Mutating a minibinder against a CinA C-terminal domain-containing protein

Target, from a Chloroflexota bacterium: MKSIVELCLNKLKRNDLTLACAEASLGGLLGQSIVAIPGASQVFKGTISTYSNQSKINILGISDDLMDVYGAVSVEVVTQMALKVKELFQSDFVIAESGIASPIVGSQKSSGLYFIGCFSDKSSVVEQFQFEGYRDQIMNEAALHAFKILNESLVD

Starting minibinder, 69 residues: MRTRILLAFQSPDGRIFFMVFERDGRYYYTRQDADGRITTGELDPARFTLDELEELLEDFGIDFDRFFR

The two are predicted to dock like this:
């Protein structure tokens, strides 16, 4: 984890680019992983963690109608989260995630389902994953893949 | 599954949302109107031009220049 995050921050710094995070199920793990690296303040603007569906609506203005149709764990919702966070922080890049780290009672979506994206003015992509394992393993895999997608989106 | 987001817009109040995206070489849109209606469709990549995209965005009330300038 630490080495891939360092690679991302070095690329951002070399290119004078900034980063913010839109977190849901990870609760701040992306932001924590970034701030653990000395010098992160040069490129990292911050993270917003909207864990509950109500916080997505109230804090980020995520569409309730889209969540009713697609669910919070979807390409549509993670894209909205990224758009809003990018605007709020005025960052060049946003990494965004929405997923399920443990079974949710009443949900049709399975544990380990994640939508993870990287958003910028030049390119934006969302990848769907199905992770396996215990809650902490799923969360760590999701965070690792968020930084892998960011690293692939950044130029050397 | 990888989705490339080609365009995405959300109004400040969150009631209008529009995205154009690509999956496996096919192009799609999702639109939410202010009244909460959600529509989706497939775009023809052989006929996809900036003029056609601008026309589509204007039909949904979205400022084309905001995304391409």
């Amino acid at each position: 984890m630490k080495s891939i995050v360092e690679l991302c921050l070095n690329k951002l710094k070399r290119n004078d680019l900034t980063l913010a995070c839109a977190e849901a199920s990870l609760g701040g793990l992306l932001g924590q992983s970034i701030v653990a690296i000395p010098g992160a303040s040069q490129v990292f603007k911050g993270t917003i963690s909207t864990y509950s569906n109500q916080s997505k609506i109230n804090i980020l203005g995520i569409s309730d109608d889209l969540m009713d149709v697609y669910g919070a764990v979807s390409v549509e919702v993670v894209t909205q989260m990224a758009l809003k966070v990018k605007e709020l922080f005025q960052s060049d890049f946003v990494i965004a995630e929405s997923g399920i780290a443990s079974p949710i009672v009443g949900s049709q979506k399975s544990s380990g389902l994640y939508f993870i994206g990287c958003f910028s003015d030049k390119s934006s992509v969302v990848e769907q994953f199905q992770f396996e394992g215990y809650r902490d393993q799923i969360m760590n895999e999701a965070a690792l893949h968020a930084f892998k997608i960011l690293n692939e989106s950044l130029v050397d | 599954m990888r989705t490339r987001i080609l365009l995405a817009f959300q109004s400040p109040d969150g009631r209008i949302f529009f995205m154009v995206f690509e999956r496996d070489g096919r192009y799609y849109y999702t639109r939410q109107d202010a009244d909460g209606r959600i529509t989706t469709g497939e775009l023809d990549p052989a006929r996809f031009t900036l003029d056609e995209l601008e026309e589509l965005l204007e039909d949904f009330g979205i400022d084309f220049d905001r995304f391409f300038r």

The target site combined an exposed strand, Ser124 to Gln128, with a helical surface that included Leu66, Tyr70, Glu76, Gln80 and Leu83. The binder's first strand paired with that strand through backbone hydrogen bonds, and side chains across its sheet met the helices. Below, residues numbered above 60 are the target's and the rest are the binder's.

All structures and effects on binding came from computational prediction, not experiment. Each design was built on the best so far, the incumbent, and its mutations were kept only where stated.

1. T3I+A8G+P12E. On the first strand, Thr3 lay against target Val75 and Ala8 against Leu83, while loop residue Pro12 grazed Lys84. For this variant, predicted affinity declined. Ile3 added packing against Phe115 and Val126, but Gly8 hardly reached Leu83. Losing the alanine methyl and loosening the strand may have outweighed that gain.

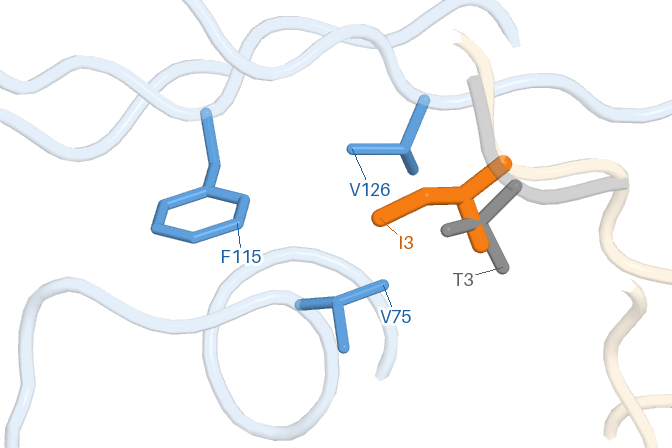
T3I beside target Val75, Phe115 and Val126, with the old side chain gray, the new one orange and target residues blue. In every panel, a dashed line is a polar contact in that particular model; the text counts only contacts that most of the models share.

2. I5Q+G36S. Ile5 paired with the backbone of target Ser124 and packed against Ser124 and Val126; Gly36 skimmed Asp65. The modelled interface bound far worse. No reliable pose emerged, possibly because a polar amide suited the largely nonpolar surroundings of position 5 poorly.

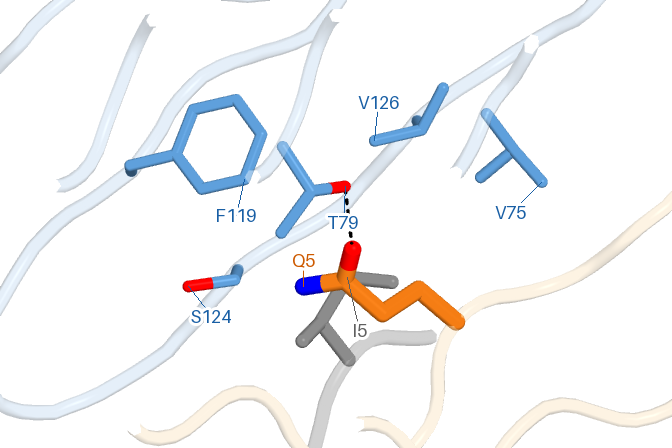
I5Q among target Phe119, Ser124 and Val126.

3. Q10V+T30V+E55R. Gln10 hydrogen-bonded to target Gln80 and leaned on Leu83, third-strand Thr30 met Tyr70, and helical Glu55 had no lasting contact. The variant was predicted to bind better and became the incumbent. Val10 packed against Gln80, Leu83 and Lys84, Val30 stayed on Tyr70, and binder Phe17 gained Thr79. Compact, strand-favoring valines plausibly fitted more closely, though no mutation was tested alone.

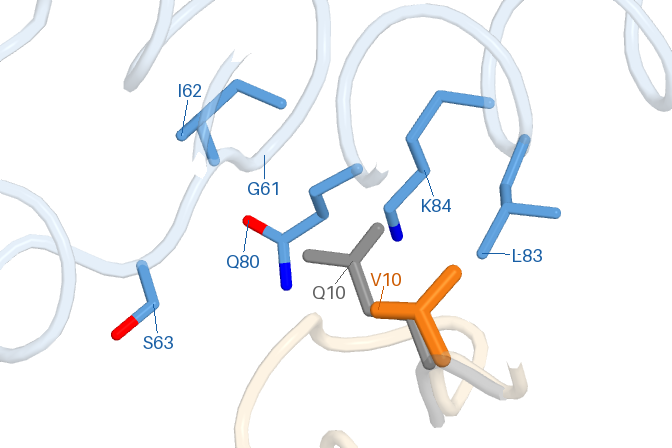
Q10V beside target Gln80, Leu83 and Lys84.

4. D13E+F17Y+Q32L. Loop residue Asp13 brushed target Gly61 and Lys84, second-strand Phe17 rested on Leu66, Thr79 and Gln80, and Gln32 hydrogen-bonded to Ser63. Given these mutations, the design was expected to roughly equal the incumbent. Tyr17 hydrogen-bonded to the backbone of Glu76 and Gln80 but stopped packing against Thr79. Leu32 gave up the Ser63 bond, while binder Gly14 formed one. Gains and losses may have cancelled.

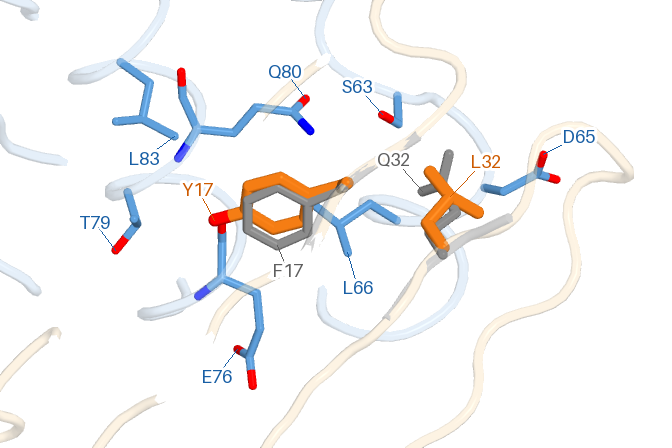
F17Y and Q32L with target Ser63, Leu66, Glu76 and Gln80.

5. F9W+D13E+M19Y. Phe9 and Asp13 made only glancing contacts, whereas second-strand Met19 lay on target Glu76 and Thr79. With these mutations, the binder's modelled grip was worse. Tyr19 hydrogen-bonded to Gln80, but binder Phe17 lost Thr79 and Gln80, suggesting that the new ring displaced its neighbor.

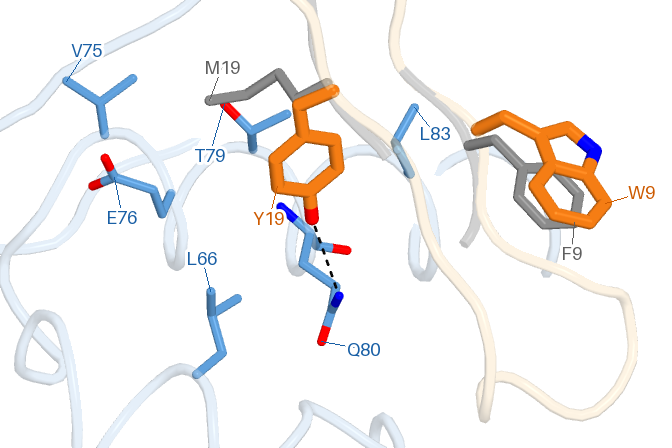
M19Y and F9W with target Glu76, Thr79, Gln80 and Leu83.

6. I5H+V10Q+V30M. Ile5 sat against target Ser124 and Val126, Val10 against Gln80, Leu83 and Lys84, and Val30 against Tyr70. Once these mutations were in, computed affinity was far lower. His5 and Gln10 hydrogen-bonded to Thr79 and Gln80, respectively, but Met30 only grazed Tyr70 and binder Ser11 lost its bond to Lys84. The polar contacts apparently could not replace the fit of three branched, nonpolar side chains.

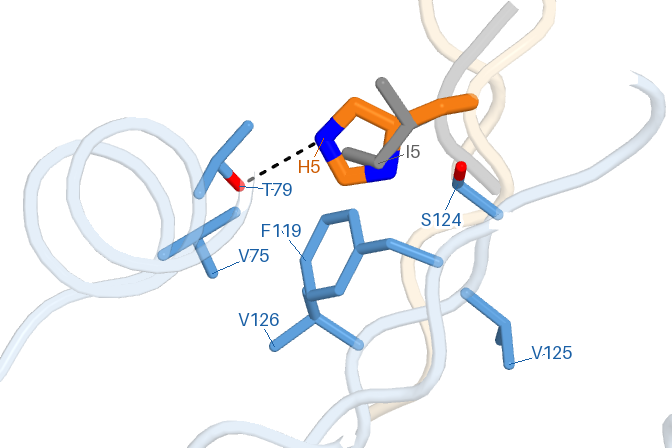
I5H among target Thr79, Ser124 and Val126.

7. F9L+I38T. Phe9 skimmed target Leu83, and fourth-strand Ile38 covered Asp65, Leu66 and Val69. The variant was predicted to bind worse. Leu9 stayed marginal, while Thr38 left that patch for Tyr70 and binder Phe17 lost Thr79. Threonine was probably too small and polar to cover Leu66 and Val69.

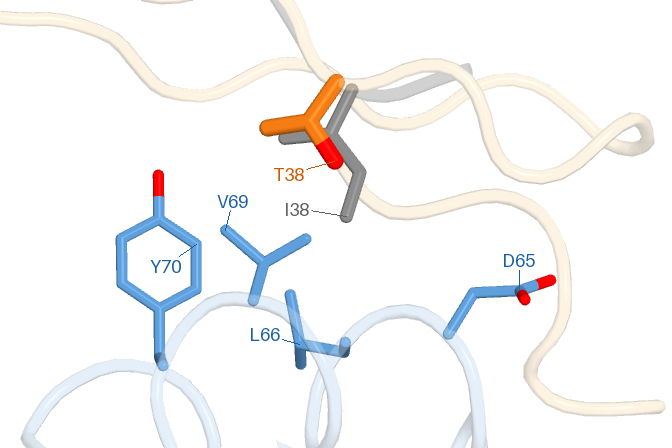
I38T with target Asp65, Leu66, Val69 and Tyr70.

8. D13S+R23W. Asp13 lightly touched target Gly61 and Lys84, and second-strand Arg23 just reached Val75. Given this pair, the design was expected to fall short of the incumbent. Ser13 kept the same faint contacts and Trp23 made no steady one. These small changes did not explain the decline.

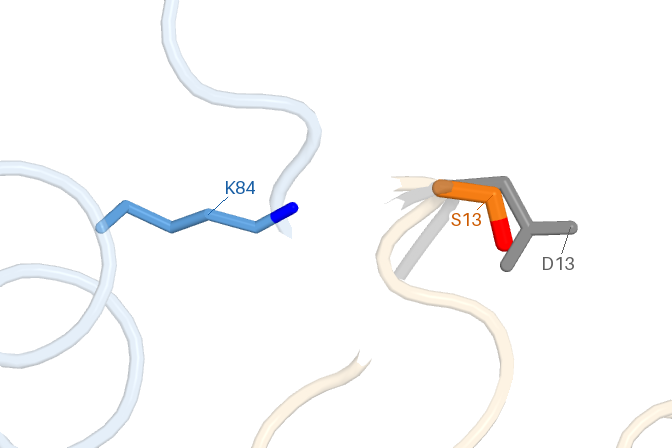
D13S near target Lys84.

9. F17H+R23D+G36Y. Phe17 bridged target Leu66, Thr79 and Gln80, while Arg23 and Gly36 sat at the fringes by Val75 and Asp65. With these mutations, the predicted grip was far worse. The binder could not be placed with confidence. A smaller, more polar ring at position 17 was one possible cause, but either other mutation could have contributed.

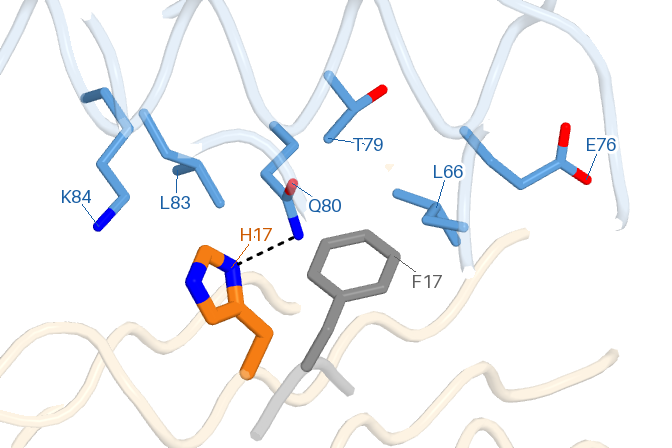
F17H among target Leu66, Thr79 and Gln80.

10. R2Y+G36D. Arg2 lay along target Val125 and Glu127, and fourth-strand Gly36 brushed Asp65. Once both mutations were present, predicted affinity was lower. Tyr2 kept the packing, Asp36 pressed close to Asp65, and binder Thr3 lost Val75. Repulsion between the aspartates and the missing positive charge near Glu127 were both plausible costs.

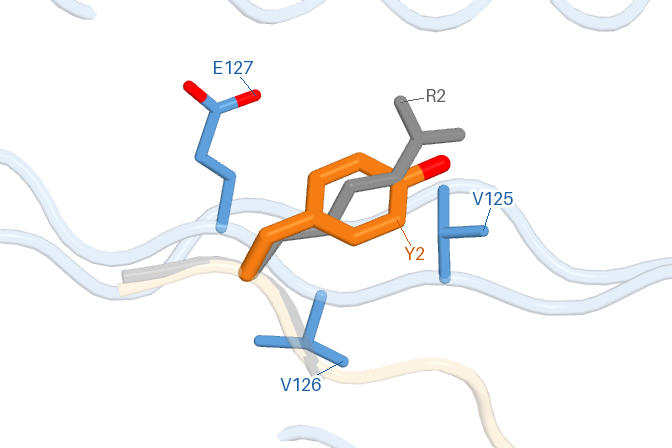
R2Y beside target Val125, Val126 and Glu127.

11. R2E+V30P. Arg2 contacted target Val125 and Glu127, and Val30 contacted Tyr70. For this variant, computed affinity declined steeply. Both replacements still packed, but Glu2 brought negative charge next to Glu127, and binder Phre17 lost Thr79. Repulsion likely hurt, as might a strand proline, which lacks the backbone hydrogen used in sheet pairing.

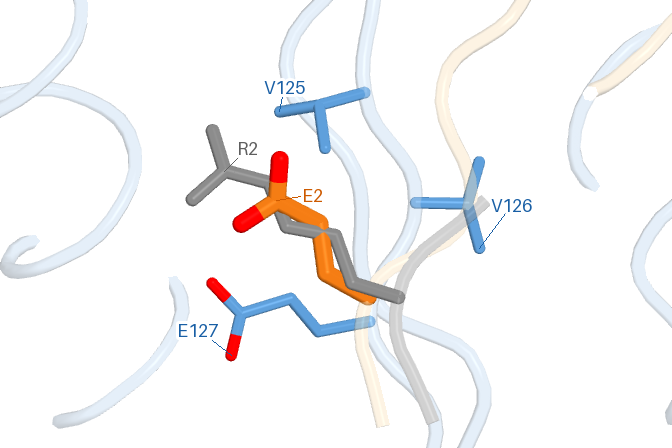
R2E beside target Val125 and Glu127.

12. I5K+S11W. Ile5 rested on target Ser124 and Val126, and loop residue Ser11 made a backbone hydrogen bond to Lys84. The modelled interface bound far worse. With no dependable pose, the cause was uncertain: lysine may have put charge in a nonpolar spot, or tryptophan may have distorted the loop.

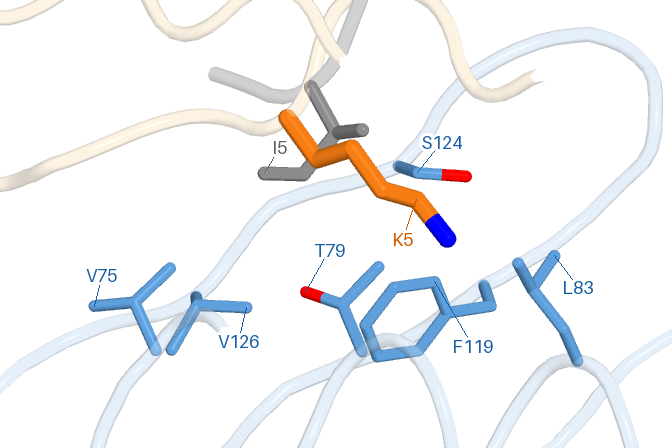
I5K, laid onto the incumbent's pose, among target Leu83, Phe119 and Val126.

13. R2A+A8S. Arg2 packed along target Val125 and Glu127, and Ala8 met Leu83. The variant was predicted to bind far worse. Ser8 retained Leu83, but Ala2 scarcely reached the target strand and binder Met1 stopped packing against Gln128. Shortening residue 2 may have loosened that end of the pairing, and a hydroxyl against leucine may have added a cost.

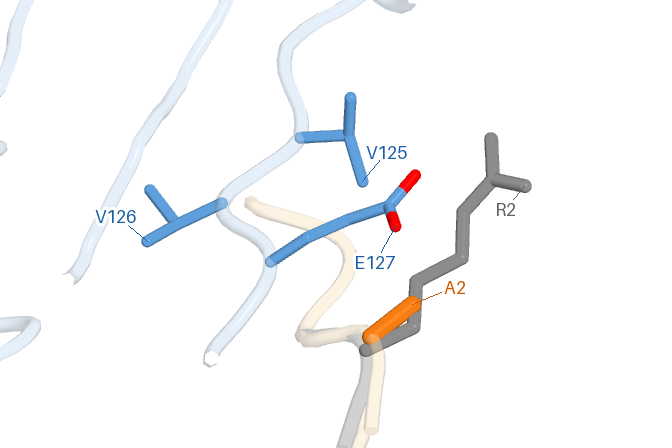
R2A beside target Val125, Val126 and Glu127.

14. S11T+F17L. Ser11 bonded through its backbone to target Lys84, and Phe17 spanned Leu66, Thr79 and Gln80. Given these mutations, the design was expected to fall far short of the incumbent. Leu17 held only Leu66, Thr11 and Pro12 lacked the Lys84 bonds, and Val10 lost Gln80 and Lys84. The smaller side chain, the altered loop or both seemed to release the binder from this helix.

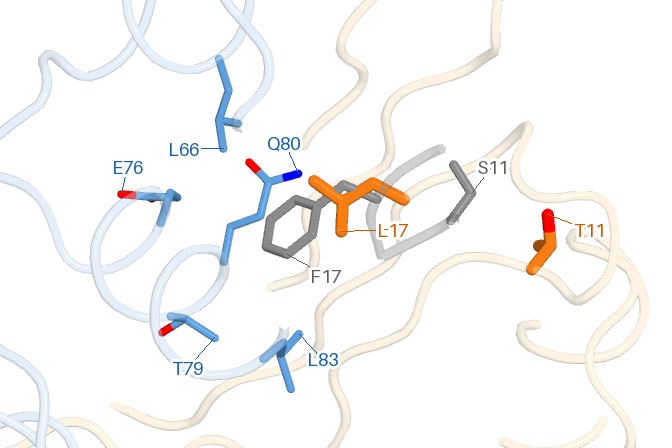
F17L and S11T with target Leu66, Thr79 and Gln80.

15. R2D+M19F. Arg2 lay on target Val125 and Glu127, and Met19 on Glu76 and Thr79. With this pair, the computed grip was far worse. No trustworthy pose resulted. An acid near Glu127 and a rigid ring at position 19 were both suspects, echoing designs 11 and 5.

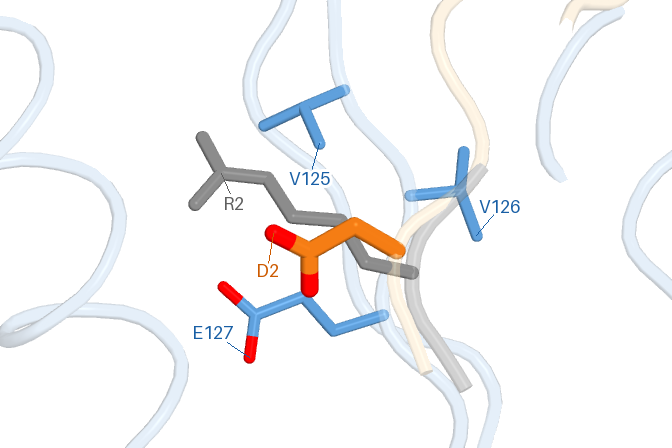
R2D beside target Val125 and Glu127.

16. M1S+F9G+I38F. Met1 paired with and packed against target Gln128, Phe9 grazed Leu83, and Ile38 covered Asp65, Leu66 and Val69. Once these mutations were in, predicted affinity was essentially unchanged. Ser1 kept the backbone bond without the packing, Gly9 remained marginal, and Phe38 held the patch while adding Tyr70. Either side chains 1 and 9 mattered little or the new ring offset their loss.

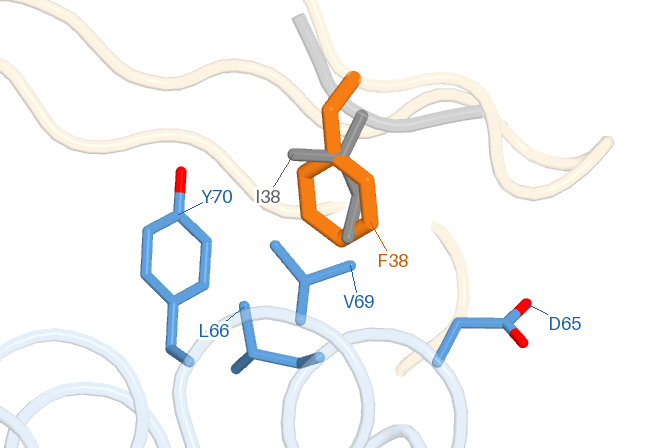
I38F with target Asp65, Leu66, Val69 and Tyr70.

17. V10T+Q32L. Val10 sat against target Gln80, Leu83 and Lys84, and third-strand Gln32 hydrogen-bonded to Ser63. For this variant, predicted affinity improved, and it became the incumbent. Thr10 kept valine's packing and hydrogen-bonded to Gln80, as did the backbone of binder Gly14. Phe17 gained Leu83, while Leu32 only brushed Ser63 and Asp65. Threonine may have helped by joining valine's shape to a hydroxyl, though neither mutation was isolated.

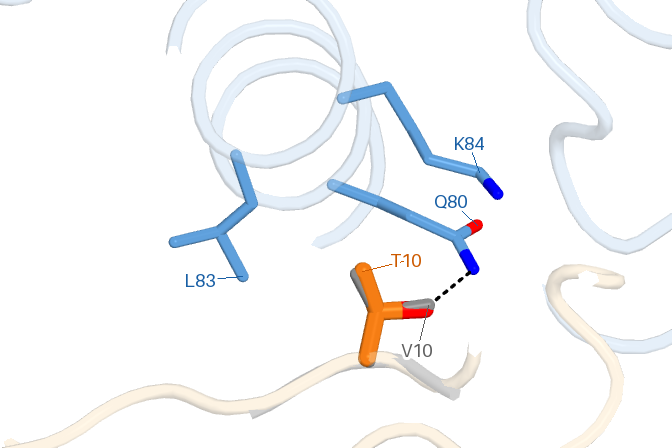
V10T beside target Gln80, Leu83 and Lys84.

Design 17 was the best overall. It differed from the start by Q10T+T30V+Q32L+E55R and was predicted to bind far better than the start, with a confidently modelled interface.

Final sequence: MRTRILLAFTSPDGRIFFMVFERDGRYYYVRLDADGRITTGELDPARFTLDELERLLEDFGIDFDRFFR

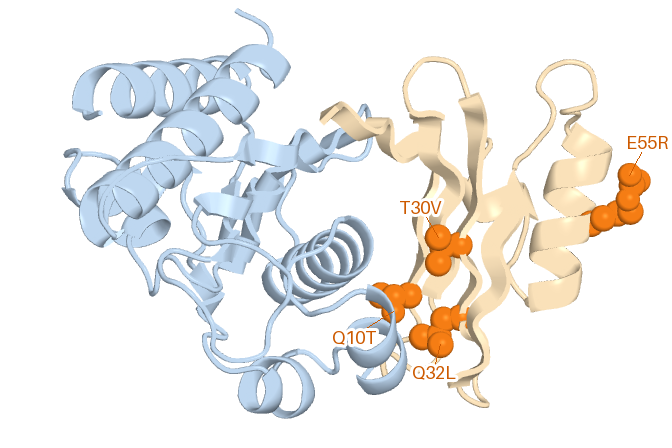
The final complex, with the target pale blue, the binder pale orange and side chains that differ from the start as orange spheres.

The predictions favored a binder strand paired with target Ser124, Val126 and Gln128, carrying a long, positive Arg2 and a nonpolar Ile5. In the final model, Arg2 formed salt bridges with Glu127 and Glu152. Against the helices, they favored small Ala8 on Leu83, compact, branched threonine or valine at position 10, aromatic Phe17 beside flexible Met19, Val30 on Tyr70, and a sizeable hydrophobic residue at 38 over Leu66 and Val69. They also favored a Ser11–Pro12 loop able to hydrogen-bond to Lys84.

Because mutations always came in groups, the changes to avoid were inferred: acidic or short residues at binder position 2, polar or charged ones at 5, smaller side chains at 17, rings at 19, an acid facing target Asp65, and proline within the sheet. Added hydrogen bonds accompanied better predicted binding only where the nearby packing was preserved.